Fitting a nanobody to a Flavobacteriaceae plasmid stabilization protein

A surface that mixes hydrophobic and acidic side chains sets a binder two tasks: it must cover the nonpolar groups, and it must leave each carboxylate either in water or beside a polar partner. The target here, a plasmid stabilization protein from Flavobacteriaceae, presents such a surface at a mostly helical site. Every structure and binding effect described here is computed rather than measured.

Target sequence: MRIIWSVLSEKSYLNIIEQLFDKWGIQIVEKFELQVNELLKNIKNHNHICPKSIVLDLHKCVVNKHISLIYRVSKKGNIEIVLLIFNQSQHIF

Starting nanobody: QLQLVESGGGLVQAGGSMRLSCAASRNPIDMYMGWHRQAPGKQRELVAKIFNKRRSSADSVKGRFTISRDNTKNTVYLQMNSLKVEDTAVYYCAASKIRPGGRYWGQGTQVTVSS

Co-folded model of the target and the binder:
Amino acid sequence: MRIIWSVLSEKSYLNIIEQLFDKWGIQIVEKFELQVNELLKNIKNHNHICPKSIVLDLHKCVVNKHISLIYRVSKKGNIEIVLLIFNQSQHIF
Amino acid sequence: QLQLVESGGGLVQAGGSMRLSCAASRNPIDMYMGWHRQAPGKQRELVAKIFNKRRSSADSVKGRFTISRDNTKNTVYLQMNSLKVEDTAVYYCAASKIRPGGRYWGQGTQVTVSS
Repeated sequence: MRIIWSVLSEKSYLNIIEQLFDKWGIQIVEKFELQVNELLKNIKNHNHICPKSIVLDLHKCVVNKHISLIYRVSKKGNIEIVLLIFNQSQHIF
Repeated sequence: QLQLVESGGGLVQAGGSMRLSCAASRNPIDMYMGWHRQAPGKQRELVAKIFNKRRSSADSVKGRFTISRDNTKNTVYLQMNSLKVEDTAVYYCAASKIRPGGRYWGQGTQVTVSS
């Protein structure tokens, strides 16, 4: 089982990092990086399965109170990271 | 595959200055670089972070420590001024990939500040 990042997920991750760096400071950036890494470790090891959206066959994981991570499971069983979002943004998830 | 080697540590008197260097085995241009430190009996803590043109230091060293990068030398620096005894620690260079997947750490360099 592998973690696969889409172009969109890499861009959204970077955008979040930049906003956190600019508005919240490096300790918040550090905490966010650790939260994402721990979440992905738990998903990869089957220690955590995030709720699945009925509409789009996607899983939505809360990273923290401000940010969520969206993934799907491929037919081969790989974890494909689709997007990271701020929880207050408008998405159909 | 990425290797990080710290240098520049040693013994320094309180009030003094020191510059740490972190040489990367290849160009870390698309990586988040940082300095962390670990004092005896304490947890490793973030000291400073640099990403592209963005840089900042932790509150505990604000105004005294400055991170910088020379991409022509694949090197990240930590300029430490007005050193205090509580700055005594092993200092570690870190590099994080643009996407999450762990960190690369150096072996560390000891900084000892005497009163």

Numbering runs sequentially along each chain and follows no antibody scheme. Each design edits the incumbent, the best nanobody so far, and its edits carry forward only if it replaces that incumbent.

The first design changes arginine 54 to tryptophan in CDR2 and proline 100 to leucine in CDR3. Arg54 lies against the target's Phe21 and forms salt bridges with its Glu18 and Asp22, while Pro100 touches target Trp5, Tyr13 and Val36. Relative to the incumbent, the pair makes a far poorer predicted binder. No reliable bound structure emerges. Lost charge pairing and added bulk are both plausible causes, and neither edit can be singled out.

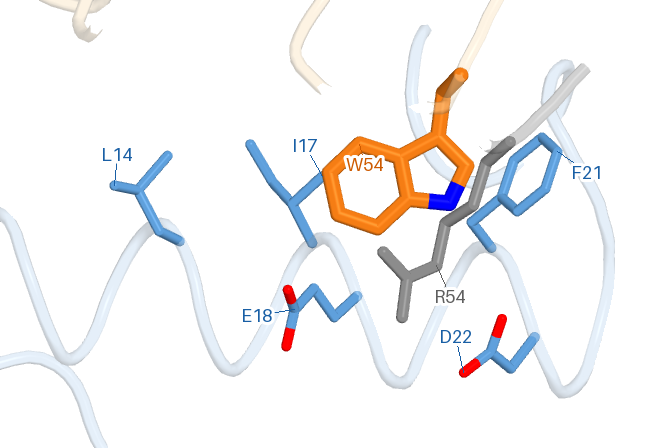
Arginine 54 to tryptophan, with the old side chain gray, the new one orange and target residues, including Glu18, Phe21 and Asp22, blue. In every panel, a dashed line is a polar contact in that particular model; the description keeps to bonds found in a majority of the models.

The second design changes arginine 55 to leucine and arginine 99 to leucine. Arg55 only grazes target Phe21, whereas Arg99 rests on target Trp5 and pairs with Glu10. Our model suggests that these edits hinder recognition. Leu99 still touches both target residues but cannot form the salt bridge, a likely cost, although the edit at 55 may contribute.

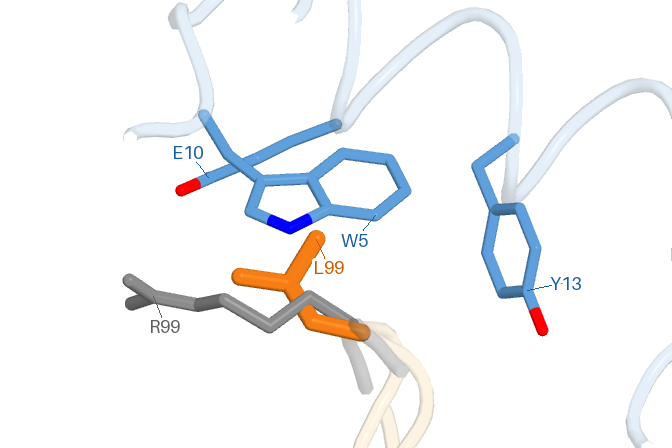
Arginine 99 to leucine, beside target Trp5, Glu10 and Tyr13.

The third design changes tyrosine 32 to phenylalanine in CDR1, where the ring lies against target Ile17. The computed result is tighter binding, and this design becomes the incumbent. Phe32 keeps that contact and also reaches target Glu33. Removing the hydroxyl probably makes the ring easier to bury.

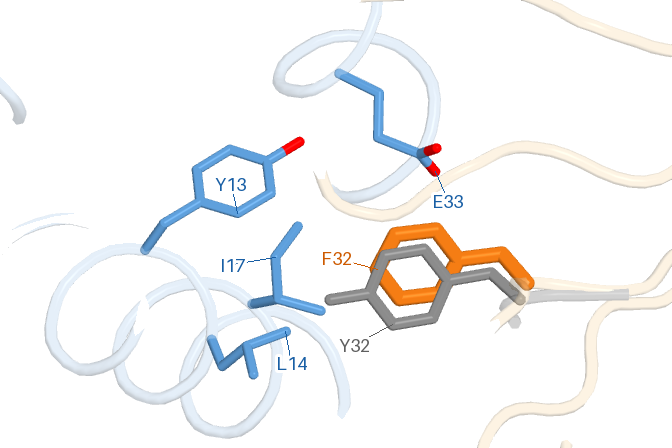
Tyrosine 32 to phenylalanine, among target Tyr13, Leu14, Ile17 and Glu33.

The fourth design changes arginine 55 to isoleucine, at the fringe of target Phe21. The edit makes the nanobody a much poorer predicted binder, with no dependable placement on the target. So slight a contact does not explain the loss; perhaps a beta-branched side chain disturbs the shape of CDR2.

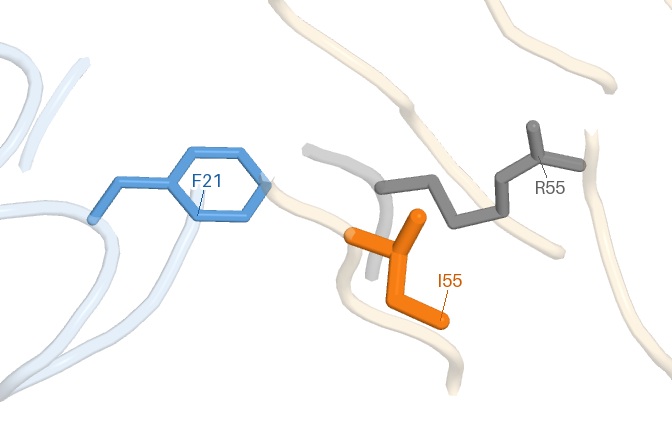
Arginine 55 to isoleucine, near target Phe21.

The fifth design changes serine 56 to valine, at a CDR2 position that brushes target Phe21 and Ile26. Our model suggests that this severely hinders recognition, and it finds no convincing complex. Despite its hydrophobic neighbours, the position may need a polar side chain or tolerate beta branching poorly.

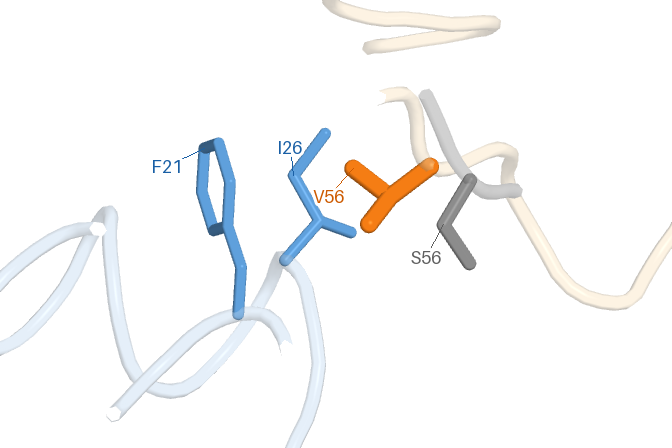
Serine 56 to valine, near target Phe21 and Ile26.

The sixth design changes lysine 53 to arginine, at a CDR2 position with no persistent target contact. Computed binding is essentially unaltered, so the incumbent stays. The binder's Phe32 picks up target Leu14, but Arg53 finds no partner, consistent with an exchange of like charges outside the interface.

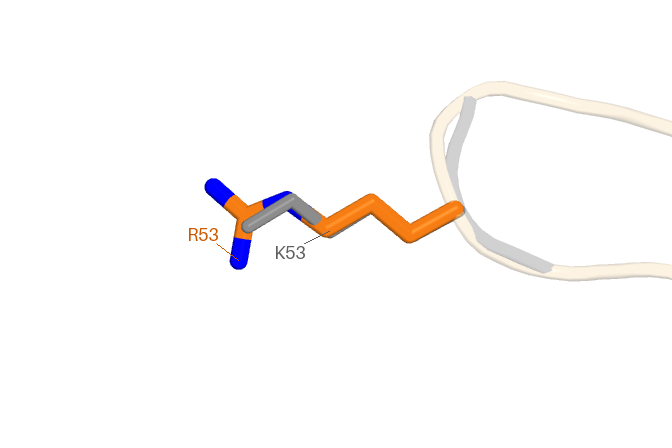
Lysine 53 to arginine, with no target residue near enough to draw.

The seventh design changes methionine 31 to tryptophan in CDR1 and arginine 54 to alanine. Met31 has no regular partner, while Arg54 spans target Glu18, Phe21 and Asp22. Against the incumbent, this is a far poorer predicted binder. Ala54 retains only Phe21, Trp31 makes no lasting contact, and the CDR3 contacts rearrange. Leaving the target's acids unpaired may be costly, though the tryptophan could also be responsible.

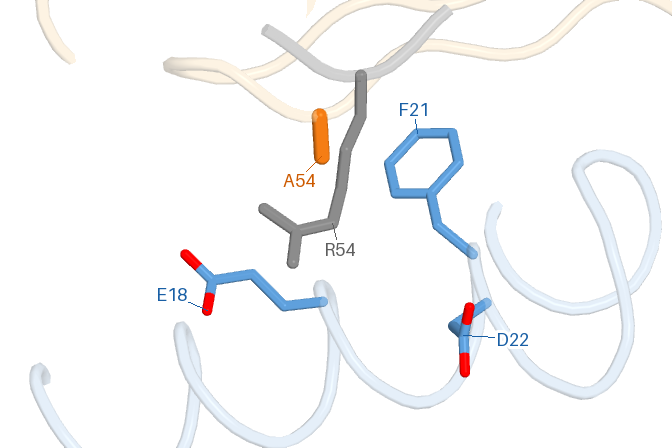
Arginine 54 to alanine, facing target Glu18, Phe21 and Asp22.

The eighth design changes serine 56 to aspartate, isoleucine 98 to proline and proline 100 to glycine. In the incumbent, Ser56 skims target Phe21 and Ile26, Ile98 touches target Leu14, and Pro100 touches target Trp5. Our model suggests that the combination enhances recognition, and all three edits carry forward. Asp56 remains peripheral, Pro98 and Arg99 settle against target Tyr13, and the Gly100 backbone hydrogen bonds to target Asn37. Relocating the rigid proline and adding a flexible glycine may let CDR3 fit better, but the individual contributions are unknown.

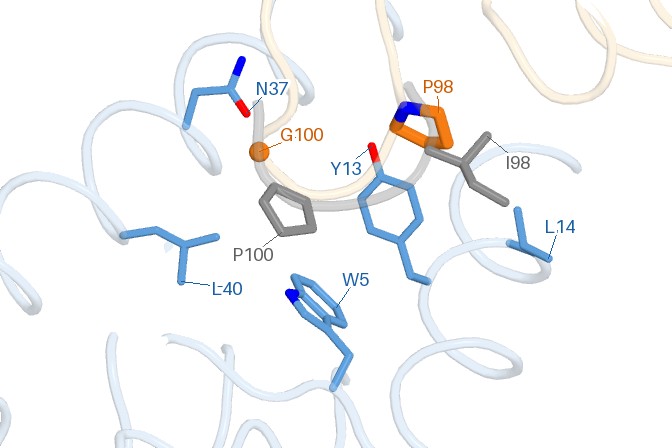
Proline 100 to glycine and isoleucine 98 to proline, with target Trp5, Tyr13, Leu14 and Asn37.

The ninth design changes asparagine 52 to arginine, replacing a CDR2 residue that has no stable hold on the target. Computed binding is tighter, giving a new incumbent. Arg52 lies along target Leu14, hydrogen bonds to Asn15 and forms a salt bridge with Glu18. The nanobody shifts, bringing its Phe32 onto target Phe21 and Ile26 and drawing framework Leu46 away. Arginine probably suits this mixed patch because it joins a nonpolar stem to a charged tip.

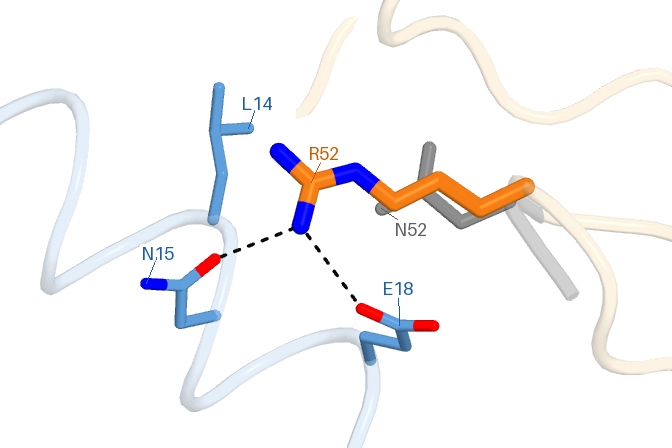
Asparagine 52 to arginine near target Leu14, Asn15 and Glu18, with the old binder superposed on the new pose.

The tenth design changes arginine 54 to alanine alone, removing a side chain that still pairs with target Glu18 and Asp22. The result is predicted to be an equivalent binder, and the incumbent keeps Arg54. Ala54 touches target Phe21 and Asp22, and the binder's Lys53 backbone bonds to target Glu18. The contrast with the seventh design may arise because Arg52 now satisfies that glutamate, or because Trp31 is absent.

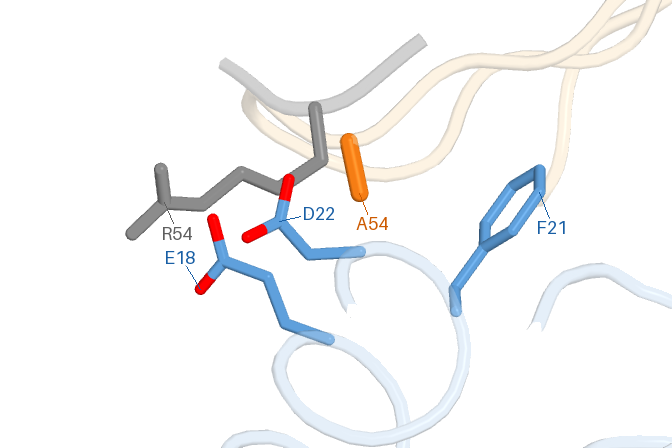
Arginine 54 to alanine, beside target Glu18, Phe21 and Asp22.

The eleventh design changes phenylalanine 51 to leucine and arginine 55 to serine. Phe51 covers target Ile17, Glu18 and Phe21, which last residue Arg55 just reaches. Our model suggests little effect on recognition, and neither edit is kept. Leu51 touches only Phe21, but the nanobody moves and its Leu46 regains target Ile26 and Gln27, perhaps in compensation. Position 55 apparently does not require a charge.

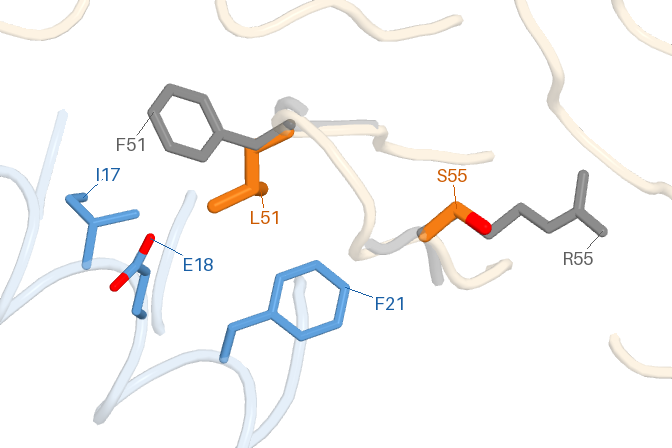
Phenylalanine 51 to leucine and arginine 55 to serine near target Ile17, Glu18 and Phe21, with the old binder overlaid on the new pose.

The twelfth design changes aspartate 56 to glutamine and glycine 101 to threonine. Asp56 now rests on target Phe21, while Gly101 in CDR3 has no consistent contact. The computation gives tighter binding, and both edits join the incumbent. Gln56 hydrogen bonds to the target backbone at Phe21 and Asp22 and touches Gly25, whereas Thr101 stays unengaged. A longer, neutral amide plausibly suits this acidic helix end, although an indirect effect of Thr101 cannot be excluded.

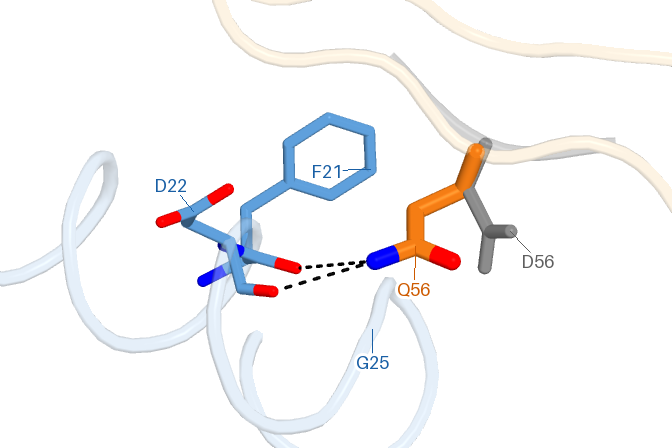
Aspartate 56 to glutamine, by target Phe21, Asp22 and Gly25.

The thirteenth design changes isoleucine 50 to valine, phenylalanine 51 to arginine and arginine 52 to lysine. Ile50 lightly meets target Phe21, Phe51 covers target Ile17, Glu18 and Phe21, and Arg52 holds target Leu14, Asn15 and Glu18. Together the edits make a far poorer predicted binder. Arg51 pairs with Glu18, but Val50 and Lys52 lose touch, and the shifted nanobody lifts Phe32 off target Phe21 and Ile26. A replacement salt bridge seems unable to make up for the lost packing.

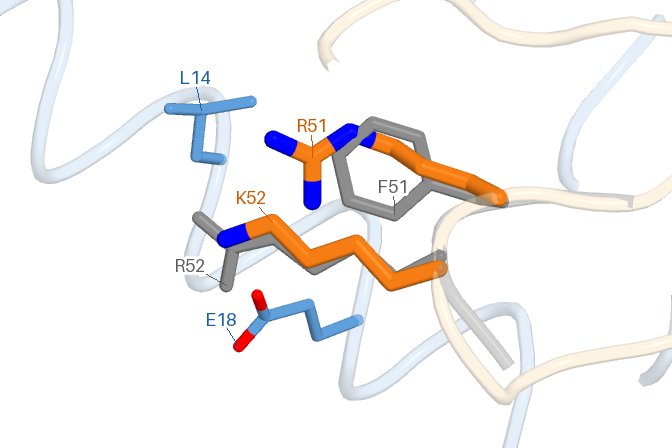
Phenylalanine 51 to arginine and arginine 52 to lysine near target Leu14 and Glu18, with the old binder superposed on the new pose.

The fourteenth design changes arginine 99 to valine. Arg99 lies against target Trp5 and Tyr13, pairs with Glu10, and uses its backbone to bond to target Glu33. Our model suggests that the edit greatly hinders recognition. Of these partners, Val99 keeps only Tyr13. This single edit isolates the position, which probably needs both reach and positive charge.

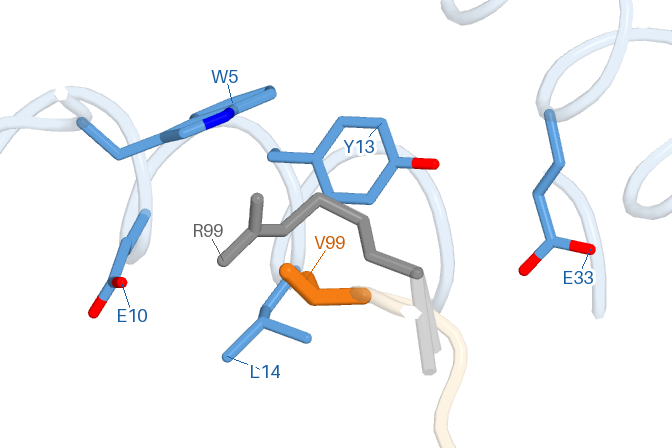
Arginine 99 to valine, among target Trp5, Glu10, Tyr13 and Glu33.

The fifteenth design changes arginine 52 to glycine and arginine 99 to lysine, replacing the partners of target Glu18 and Glu10 respectively. Computed binding is much weaker. Gly52 loses contact, and the nanobody shifts so that Phe32 again leaves target Phe21 and Ile26. Lys99 keeps target Trp5 and the Glu10 bridge but loses Tyr13 and Glu33. With Arg52 also gone, whether lysine alone would serve remains open.

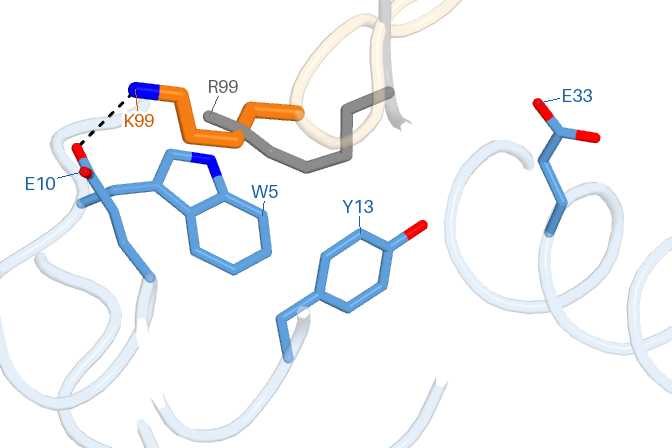
Arginine 99 to lysine, among target Trp5, Glu10, Tyr13 and Glu33.

The sixteenth design changes glutamine 56 to glutamate, lysine 97 to arginine and glycine 102 to aspartate. Gln56 bonds to the target backbone at Phe21 and Asp22, while the two CDR3 residues lack regular partners. The edits yield an equivalent predicted binder and are not retained. Glu56 stays on target Phe21 and bonds instead to the backbone of Ile26, possibly an even trade. Arg97 and Asp102 remain unengaged.

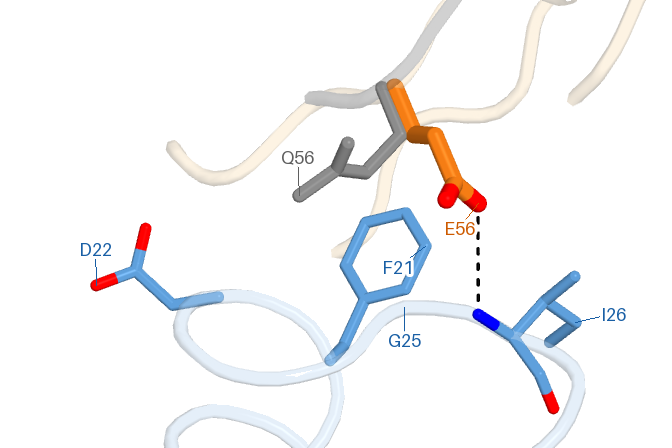
Glutamine 56 to glutamate, by target Phe21, Asp22, Gly25 and Ile26.

The seventeenth design changes arginine 54 to asparagine and arginine 99 to phenylalanine. The former arginine pairs with target Glu18 and Asp22, the latter with target Glu10. Our model suggests that recognition suffers greatly. Asn54 touches target Phe21 and Asp22, and Phe99 touches target Glu10, Tyr13 and Leu14, but neither can form a salt bridge. Since alanine is tolerated at 54 once Arg52 is present, position 99 is the likelier cause.

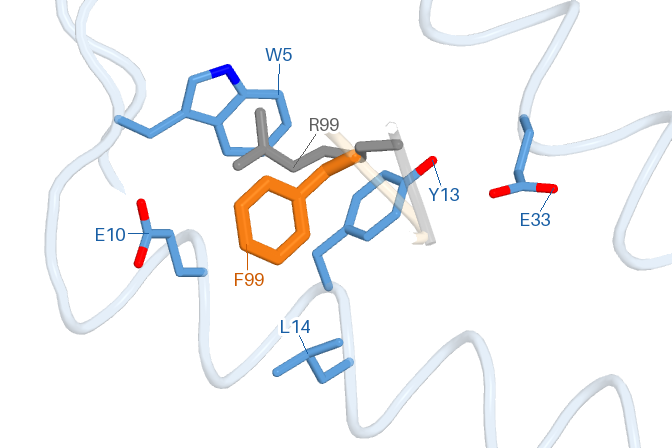
Arginine 99 to phenylalanine, among target Trp5, Glu10, Tyr13 and Leu14.

The twelfth design is therefore the best overall, with a confidently modelled interface and far better predicted binding than the start. It differs from the starting nanobody in carrying Phe32, Arg52, Gln56, Pro98, Gly100 and Thr101.

Final nanobody: QLQLVESGGGLVQAGGSMRLSCAASRNPIDMFMGWHRQAPGKQRELVAKIFRKRRQSADSVKGRFTISRDNTKNTVYLQMNSLKVEDTAVYYCAASKPRGTGRYWGQGTQVTVSS

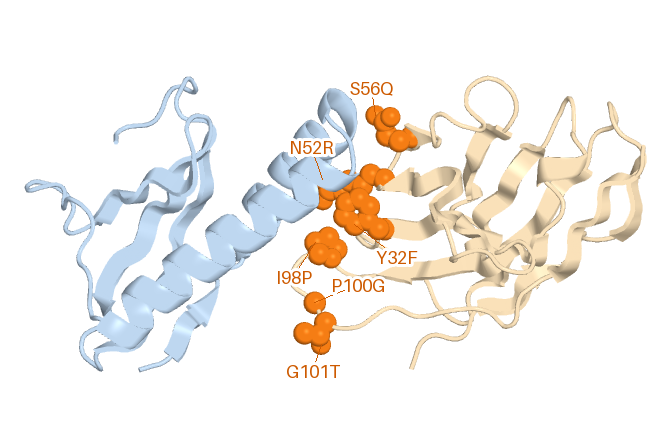
The whole final complex, with the target pale blue, the binder pale orange and side chains that differ from the start as orange spheres.

For this target, the predictions favor an aromatic centre flanked by arginines. The binder's Phe32 and Phe51 cover target Ile17 and Phe21, helped by Lys49 against target Phe21 and Ile26, although leucine appears tolerable at 51. Arg52 and Arg99 each combine packing with a salt bridge, to target Glu18 and Glu10 respectively, while Arg54 appears dispensable alongside Arg52. Position 56 is best served by a polar side chain long enough to reach the target backbone, and Pro98 with Gly100 is favored as part of a combined edit. The predictions argue against valine at 56, isoleucine at 55, hydrophobic replacements for Arg99, and combinations that remove Arg52.